The target was RAD52 motif-containing protein 1 from a percomorph fish, possibly a single domain of it. The site combined helical surface with neighbouring loops, and the binder was an antibody Fv. Nothing here was made or assayed; all structures and binding effects were predictions.

Target sequence: MEAEVVDFRVPVESNKTVLVWDIPPTHGEAHIHAQLHAVFSSFGPVYLLKVSPNAPLHPPGFYALIKFFSAAHAAAAQRITDGRPLLDDSPLKTQ

Starting binder, with each chain numbered sequentially: VH: EVQLVESGGGLVQPGGSLRLSCAASGFDLSYYRIHWVRQAPGKGLEWVASINSSRGTTYYADSVKGRFTISADTSKNTAYLQMNSLRAEDTAVYYCARGSLGFGFAAAYWGQGTLVTVSS VL: DIQMTQSPSSLSASVGDRVTITCRASQSIDIFLAWYQQKPGKAPKLLIYSASKLQSGVPSRFSGSRSGTDFTLTISSLQPEDFATYYCQQAFDYLLTFGQGTKVEIK

Predicted complex (target, then binder):
């Protein structure tokens, strides 16, 4: 369901998407979603923001996909947020 | 509605102690960082301490390190500032403010402050 | 430690004037700078975050900009309610370092 929605509804251009990974499991998925939206919406309008738990055989935690309407906004967001402790004391990991 | 209410200020002698409270409503304190910021009469804003209660991490300004302790009781949705060995230069209005758990964000929500006067 | 150098320390202006306040960081802080307004006896009010983003409910006559480590708050047409003290604050690390403040007074 969620994978189908992401694949089907997300625009083809990957340069509008920022991946956030290695999000610690300090808080629940809904809180992580709200905080990521606050962070990334400061760079421009957000089309899609999806938080997913890591696979069961991986360390507990989350990853997220953020899709912007603008490739320029996505590029700025990725550059500025990478390595920054914007959700928690740990550095944010973006690509 | 997000609100922060400070209490516990008053007059205290040098070397004394005082505990400030920051009662939070409209949000769960464990999802945000709480800051204490003070302002001496006629002076600017000075950051004092911060707490991330979900990780148990605390940070202090050098001017208060070793004398002040920030803590939180998430069951009461309240943050505290224990102030020991008070000095005249600690005289200020003390504000609590809500930040996000991460660094890099401004504080949009502030209390109205509580006055601490350290005088003989 | 990151130091924030704010200027001027005070200014006098008339209603309708364009007012500019500057803040310089001692090292790179990217976009992680905020501007606050404070009136006597009141808590600070957030105006601008992330160098240039307007906080909800803040009038559009306020704007922020960045050039390297230099940050500017601009009030395009000063109003009577804008007479206050303004502070910049770096939000780059765990220290909330404030500038010394700029008092905007009626001329």
């Amino acid at each position: 369901m969620e994978a189908e929605v992401v694949d089907f509804r997300v625009p083809v251009e990957s340069n509008k998407t920022v991946l956030v990974w290695d999000i610690p499991p300090t808080h629940g998925e809904a809180h992580i979603h709200a905080q990521l939206h606050a962070v990334f919406s400061s760079f421009g309008p957000v089309y899609l923001l999806k938080v997913s738990p890591n696979a069961p055989l991986h360390p507990p935690g989350f990853y997220a996909l953020i899709k912007f309407f603008s490739a320029a906004h996505a590029a700025a967001a990725q550059r500025i947020t990478d390595g920054r402790p914007l959700l928690d004391d740990s550095p944010l990991k973006t690509q | 509605e997000v609100q922060l209410v400070e209490s516990g200020g008053g007059l205290v002698q040098p070397g004394g102690s005082l505990r400030l409270s920051c009662a939070a409503s409209g949000f769960d304190l464990s999802y945000y960082r709480i800051h204490w910021v003070r302002q001496a009469p006629g002076k600017g804003l000075e950051w004092v301490a911060s707490i991330n209660s979900s990780r148990g991490t605390t940070y202090y300004a050098d001017s208060v390190k070793g004398r002040f302790t920030i803590s939180a009781d998430t069951s009461k949705n309240t943050a505290y500032l224990q102030m020991n060995s008070l000095r005249a230069e600690d005289t200020a209005v003390y504000y609590c403010a809500r930040g996000s758990l991460g660094f890099g964000f401004a504080a949009a929500y502030w209390g109205q402050g509580t006055l601490v006067t350290v005088s003989s | 430690d990151i130091q924030m150098t704010q200027s001027p320390s005070s200014l006098s202006a008339s209603v309708g004037d364009r007012v500019t306040i500057t803040c310089r960081a001692s090292q790179s802080i990217d976009i992680f700078l905020a501007w606050y307004q404070q009136k006597p006896g009141k808590a600070p009010k957030l105006l601008i975050y992330s160098a240039s983003k307007l906080q909800s409910g803040v009038p559009s006559r306020f704007s922020g900009s960045r050039s390297g480590t230099d940050f500017t708050l601009t009030i395009s047409s000063l109003q009577p309610e804008d007479f206050a003290t303004y502070y910049c604050q770096q939000a780059f690390d765990y220290l909330l370092t404030f500038g010394q403040g700029t008092k905007v007074e009626i001329k």

At the start, the heavy chain met target H27, H31 and the loop from P85 to D89. The light chain lay against target S42, F43, I80, R84 and L86.

## Candidate 1

Heavy-chain S100A, G104P and F105W, all in CDR-H3, were predicted to be strongly favorable for binding. Glycine had only grazed target L86, whereas proline packed against it and may have stiffened the loop. Neither A100 nor W105 made a lasting contact. Heavy-chain N52 also gained a hydrogen bond to target D89, and heavy-chain L101 reached target A34. This candidate became the parent sequence.

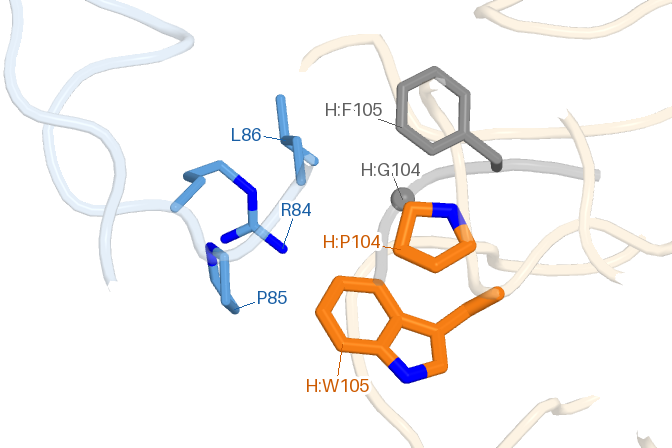
Heavy-chain G104P and F105W near target R84, P85 and L86, with the old binder laid onto the new pose (old side chains gray, new ones orange, target blue). Each close-up shows one of several predicted models, with close polar atoms joined by dashes; the text goes by what most predictions agree on, which may be fewer bonds.

## Candidate 2

Against the parent sequence, heavy-chain Y31H (CDR-H1) with light-chain F32M (CDR-L1) was predicted to make a much poorer binder. Histidine kept tyrosine's packing on target H27 and H31. Methionine, however, only brushed target I80 and R84, where phenylalanine had covered these and L86, suggesting that this patch suited a broad ring. Hydrogen bonds to target H27 and S42 also disappeared.

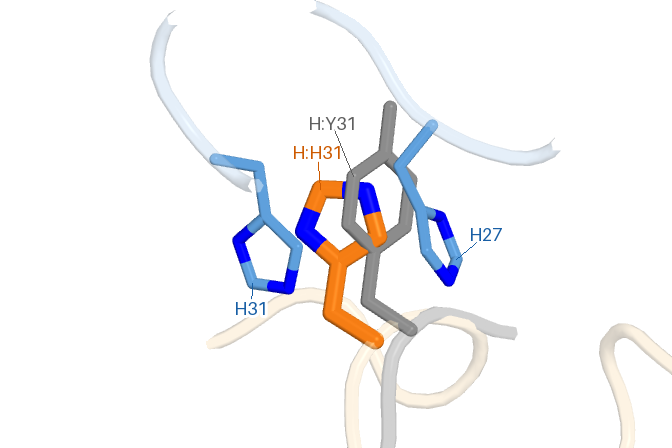
Heavy-chain Y31H beside target H27 and H31.

## Candidate 3

Given heavy-chain G102L (CDR-H3) and light-chain F32Q, predicted binding dropped sharply. The complex could not be modelled reliably. The glycine had sat close to target Q35, V39 and L86, perhaps leaving no room for leucine, while glutamine replaced a well-packed ring with a polar group.

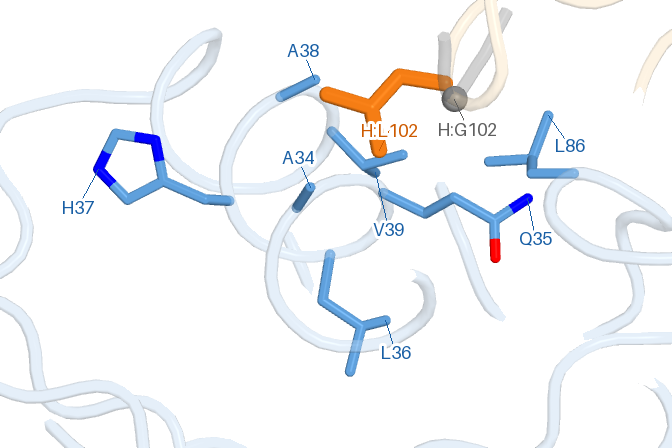
Heavy-chain G102L laid onto the earlier pose, near target Q35, V39 and L86.

## Candidate 4

Under heavy-chain L101S and W105L with light-chain I31L (CDR-L1), computed affinity went far down. Leucine 101 had packed along the target helix at A34, Q35 and A38; serine offered a hydrogen bond to Q35 instead, probably a poor exchange for that nonpolar cover. Position 105 stayed out of steady contact. Light-chain L31 kept target F43 and added I80, but light-chain D30 lost I80 and S50 lost its bond to target S42.

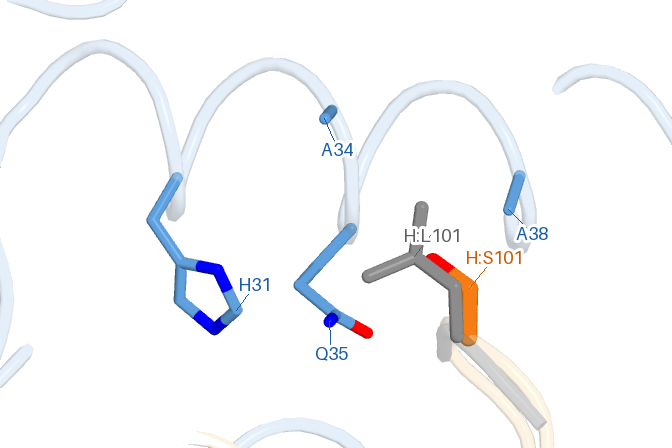
Heavy-chain L101S beside target A34, Q35 and A38.

## Candidate 5

The predicted effect of heavy-chain Y31K, Y32K and L101V was strongly unfavorable. No dependable pose emerged. The CDR-H1 tyrosines had both rested on target H31, so adjacent positive charges and a shorter residue at 101 may together have undermined the hold on that helix.

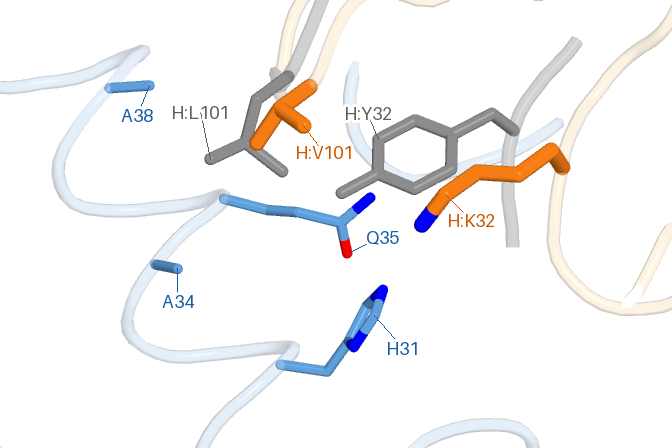
Heavy-chain L101V and Y32K with target H31, A34, Q35 and A38.

## Candidate 6

Heavy-chain Y31P, N52L (CDR-H2) and P104A were expected to be very unfavorable for binding. The binder's placement was too uncertain to read contacts. Leucine could not supply asparagine's hydrogen bond to target D89, and the other mutations removed rings that had packed on target H27, H31 and L86. Any of these could have mattered.

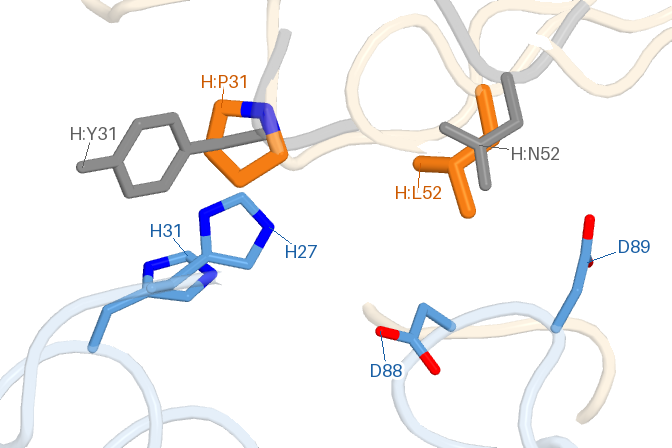
Heavy-chain Y31P and N52L with target H27, H31, D88 and D89.

## Candidate 7

Heavy-chain Y31L and Y32T were predicted to leave a far poorer binder than the parent sequence. Leucine still packed on target H27 and H31, but threonine lost tyrosine's contact with H31. Position 32 seemed to need a larger side chain, although its mutation was not tested alone.

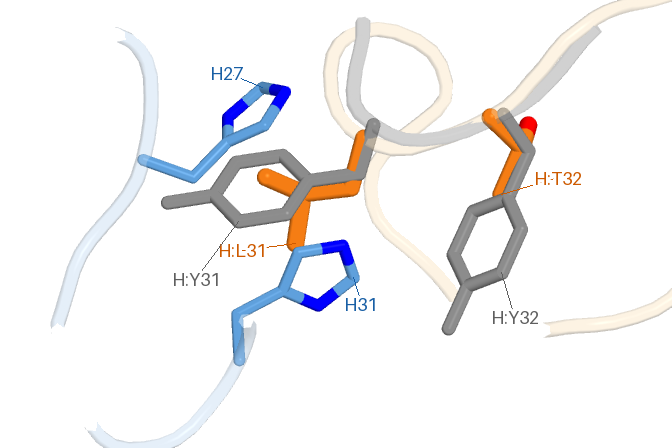
Heavy-chain Y31L and Y32T beside target H27 and H31.

## Candidate 8

With heavy-chain Y32F and light-chain D30E (CDR-L1), predicted binding rose. Phenylalanine preserved the packing on target H31, so the hydroxyl appeared dispensable. Glutamate kept aspartate's contact with target I80 and added a salt bridge to target R79, plausibly through its longer reach. Both mutations entered the parent sequence.

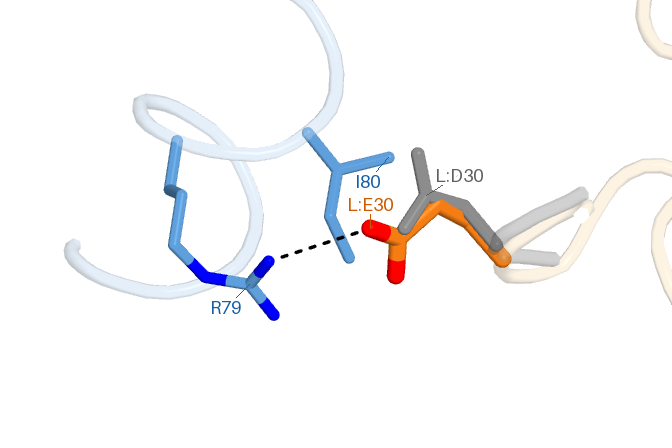
Light-chain D30E with target R79 and I80.

## Candidate 9

Under heavy-chain S30H and R33K (CDR-H1) with S54Q (CDR-H2), modelled affinity went down. Position 30 lost its backbone hydrogen bond to target H27. Lysine kept arginine's salt bridge to target D89, and glutamine traded serine's bond with target D88 for one with the backbone of T26. New polar links from heavy-chain R55 and Y59 to target D88 and D89 apparently did not compensate.

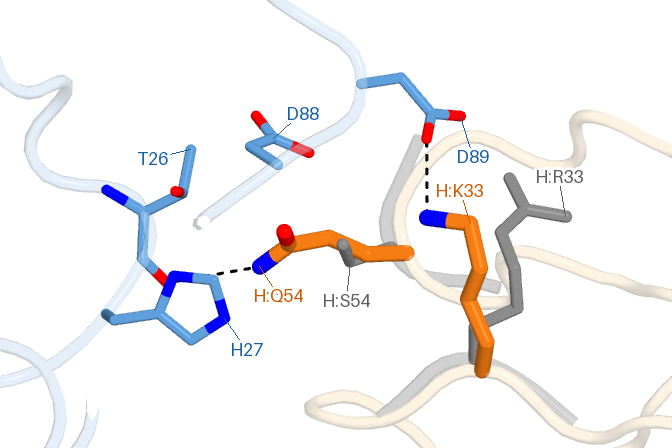
Heavy-chain S54Q and R33K with target T26, H27, D88 and D89.

## Candidate 10

The computed effect of heavy-chain Y31L and P104T with light-chain F92Y (CDR-L3) was unfavorable. Leucine retained the target histidines, and tyrosine added a hydrogen bond to target R84. Threonine, though, only skimmed target L86, where proline had packed, and heavy-chain F103 lost target A38. A looser CDR-H3 was a plausible cause.

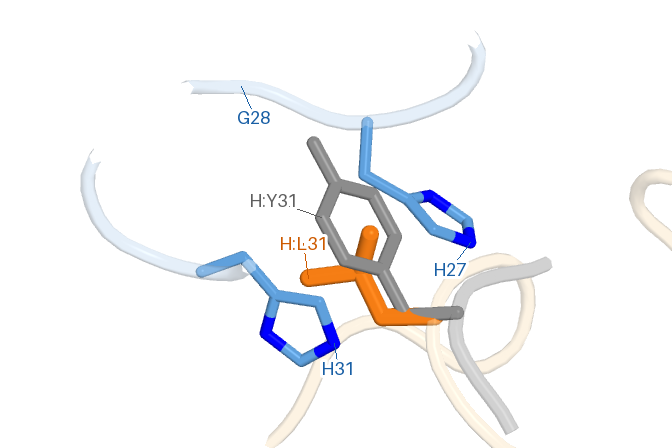
Heavy-chain Y31L near target H27, G28 and H31.

## Candidate 11

Heavy-chain A106T and A107P (CDR-H3) with light-chain F92Y were predicted to be favorable for binding. Positions 106 and 107 had no steady target contact before or after, and tyrosine kept phenylalanine's packing and backbone bond at target R84. The gain appeared at heavy-chain W105, which now packed on target P85 and hydrogen-bonded to its backbone. The neighbouring mutations may have repositioned it. All three were carried into the parent sequence.

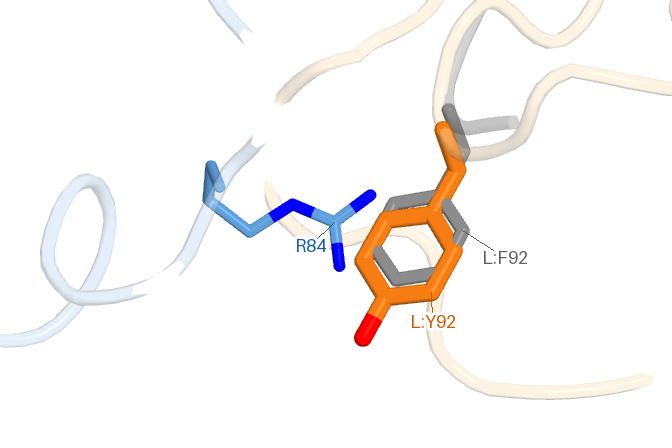
Light-chain F92Y beside target R84.

## Candidate 12

Heavy-chain L101F, G102S and P104I were predicted to yield a much poorer binder. Phenylalanine added target H31 to leucine's contacts, and isoleucine spread from target L86 to L87 and D88. Serine, however, bonded to the backbone of target Q35, giving up glycine's backbone pairing with L87, and heavy-chain S30 released target H27. The bulkier loop touched more of the target but may have fitted less well.

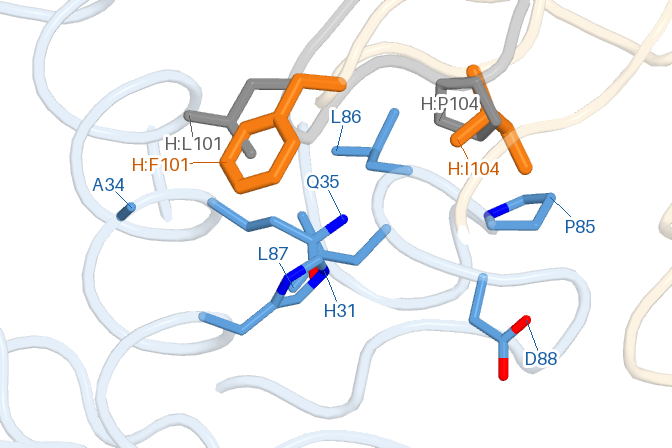
Heavy-chain P104I and L101F with target H31, A34, Q35 and L86 to D88.

## Candidate 13

Given heavy-chain Y31F and R33N with light-chain I31E, expected binding fell steeply. The binder shifted, and heavy-chain F31 met target A38 instead of the histidines. Asparagine lost arginine's salt bridge to target D89. Glutamate lost isoleucine's packing on target F43, a nonpolar surface probably ill suited to a charge. Heavy-chain W105 and light-chain F32 also let go of target P85 and L86, respectively.

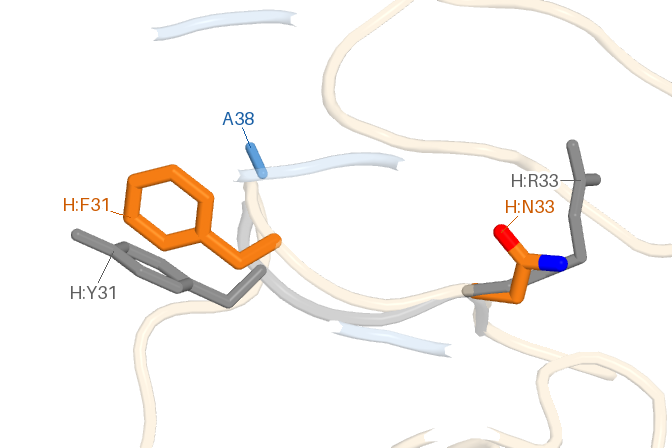
Heavy-chain Y31F and R33N with target A38, the old binder laid onto the new pose.

## Candidate 14

Under heavy-chain Y31M and R33Q, predicted affinity held about steady. Methionine packed on target H27 and H31 as tyrosine had, and glutamine replaced the salt bridge to target D89 with a hydrogen bond and packing. Heavy-chain S30 lost target H27, while heavy-chain R55 and P104 gained packing on the target loop. Neither the ring at 31 nor the charge at 33 seemed essential. The parent sequence was kept.

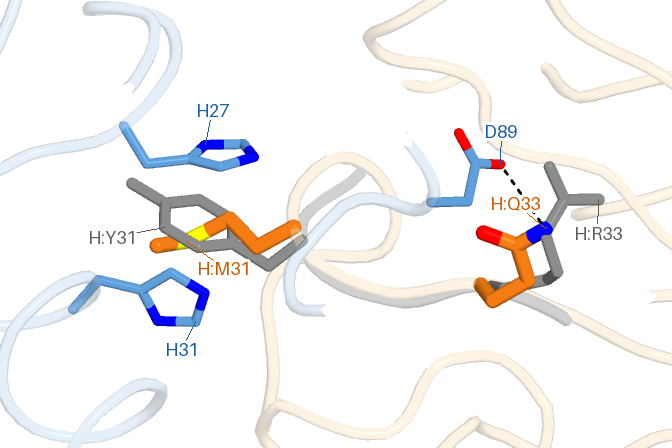
Heavy-chain Y31M and R33Q with target H27, H31 and D89.

## Candidate 15

The modelled effect of heavy-chain L101R with light-chain S50Y (CDR-L2) and Y92F was strongly unfavorable. Arginine still packed on target A34 and Q35, and F92 still held target R84. Tyrosine replaced serine's hydrogen bond to target S42 with packing on S42 and F43, and light-chain E30 lost target I80. These modest changes did not clearly explain so large a drop.

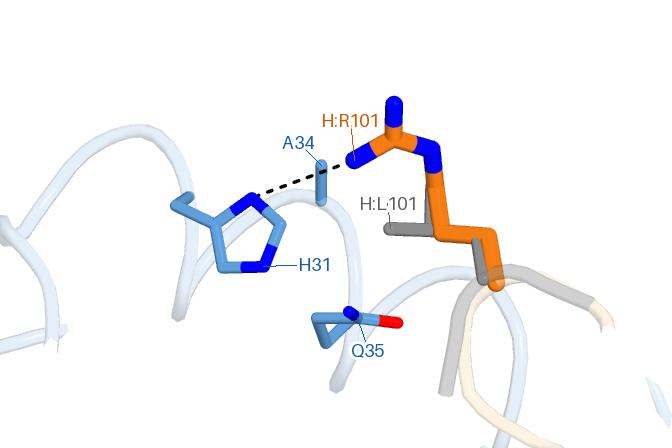
Heavy-chain L101R beside target H31, A34 and Q35.

## Candidate 16

Heavy-chain S30H, Y31T and W105M were computed to be unfavorable for binding. Histidine lost the backbone bond to target H27, and threonine reached H27 but no longer target H31. Methionine, lacking tryptophan's ring and NH donor, gave up the packing and hydrogen bond at target P85. Each loss could have contributed.

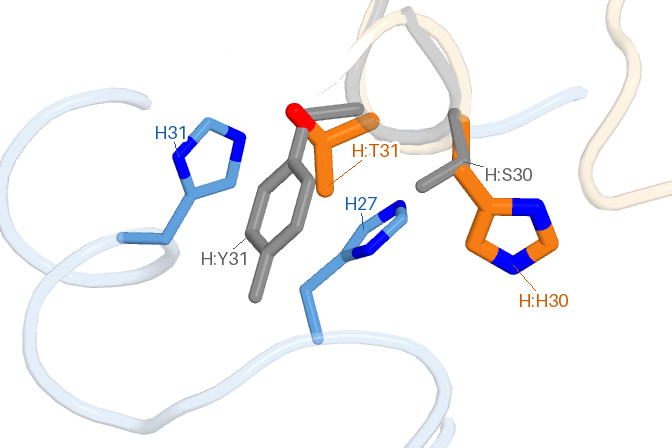
Heavy-chain Y31T and S30H beside target H27 and H31.

## Candidate 17

Heavy-chain G102R with light-chain Y92R and D93N (CDR-L3) was predicted to leave a far poorer binder. The model found no trustworthy arrangement. Arginine at 102 probably crowded the spot where glycine had paired with target L87. The light-chain mutations added a positive charge and removed a negative one beside target R84, inviting repulsion.

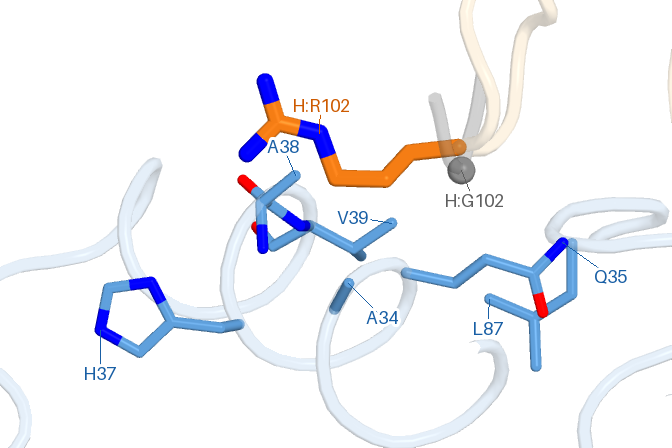
Heavy-chain G102R laid onto the earlier pose, near target Q35, A38, V39 and L87.

## What the predictions favored

Candidate 11 was the best overall, with a confidently modelled interface and far better predicted binding than the start. It carried heavy-chain Y32F, S100A, G104P, F105W, A106T and A107P, and light-chain D30E and F92Y.

Final sequence: VH: EVQLVESGGGLVQPGGSLRLSCAASGFDLSYFRIHWVRQAPGKGLEWVASINSSRGTTYYADSVKGRFTISADTSKNTAYLQMNSLRAEDTAVYYCARGALGFPWTPAYWGQGTLVTVSS VL: DIQMTQSPSSLSASVGDRVTITCRASQSIEIFLAWYQQKPGKAPKLLIYSASKLQSGVPSRFSGSRSGTDFTLTISSLQPEDFATYYCQQAYDYLLTFGQGTKVEIK

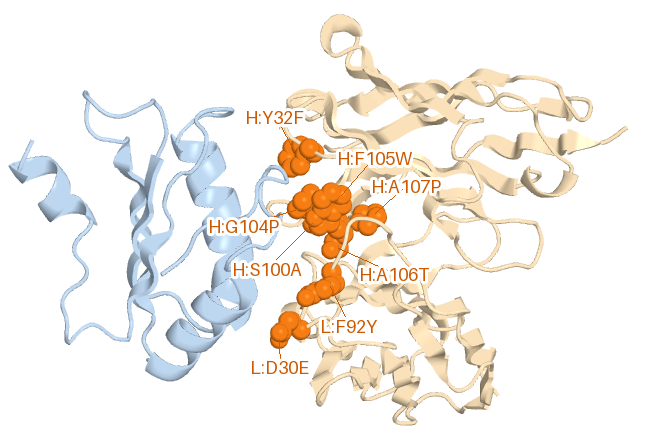
The final complex, with the target pale blue, the binder pale orange and side chains that differ from the start as orange spheres.

Mutations always came in groups, so preferences at single positions remained inferences. In heavy-chain CDR-H3, the predictions favored leucine at 101 against target A34 and Q35, glycine at 102 pairing with L87, phenylalanine at 103 on A38 and V39, proline at 104 on L86, and tryptophan at 105 on P85. Elsewhere in the heavy chain, they favored tyrosine or methionine at 31 and an aromatic ring at 32 against the target histidines, with hydrogen-bond donors at 33, 52 and 57 around target D89.

In the light chain, they favored glutamate at 30 for target R79, a nonpolar residue at 31 for F43, serine at 50 for S42, and aromatic rings at 32 and 92 around R84. They argued against replacing heavy-chain L101, G102 or P104, placing charges on nonpolar patches, or bringing positive charge near target R84.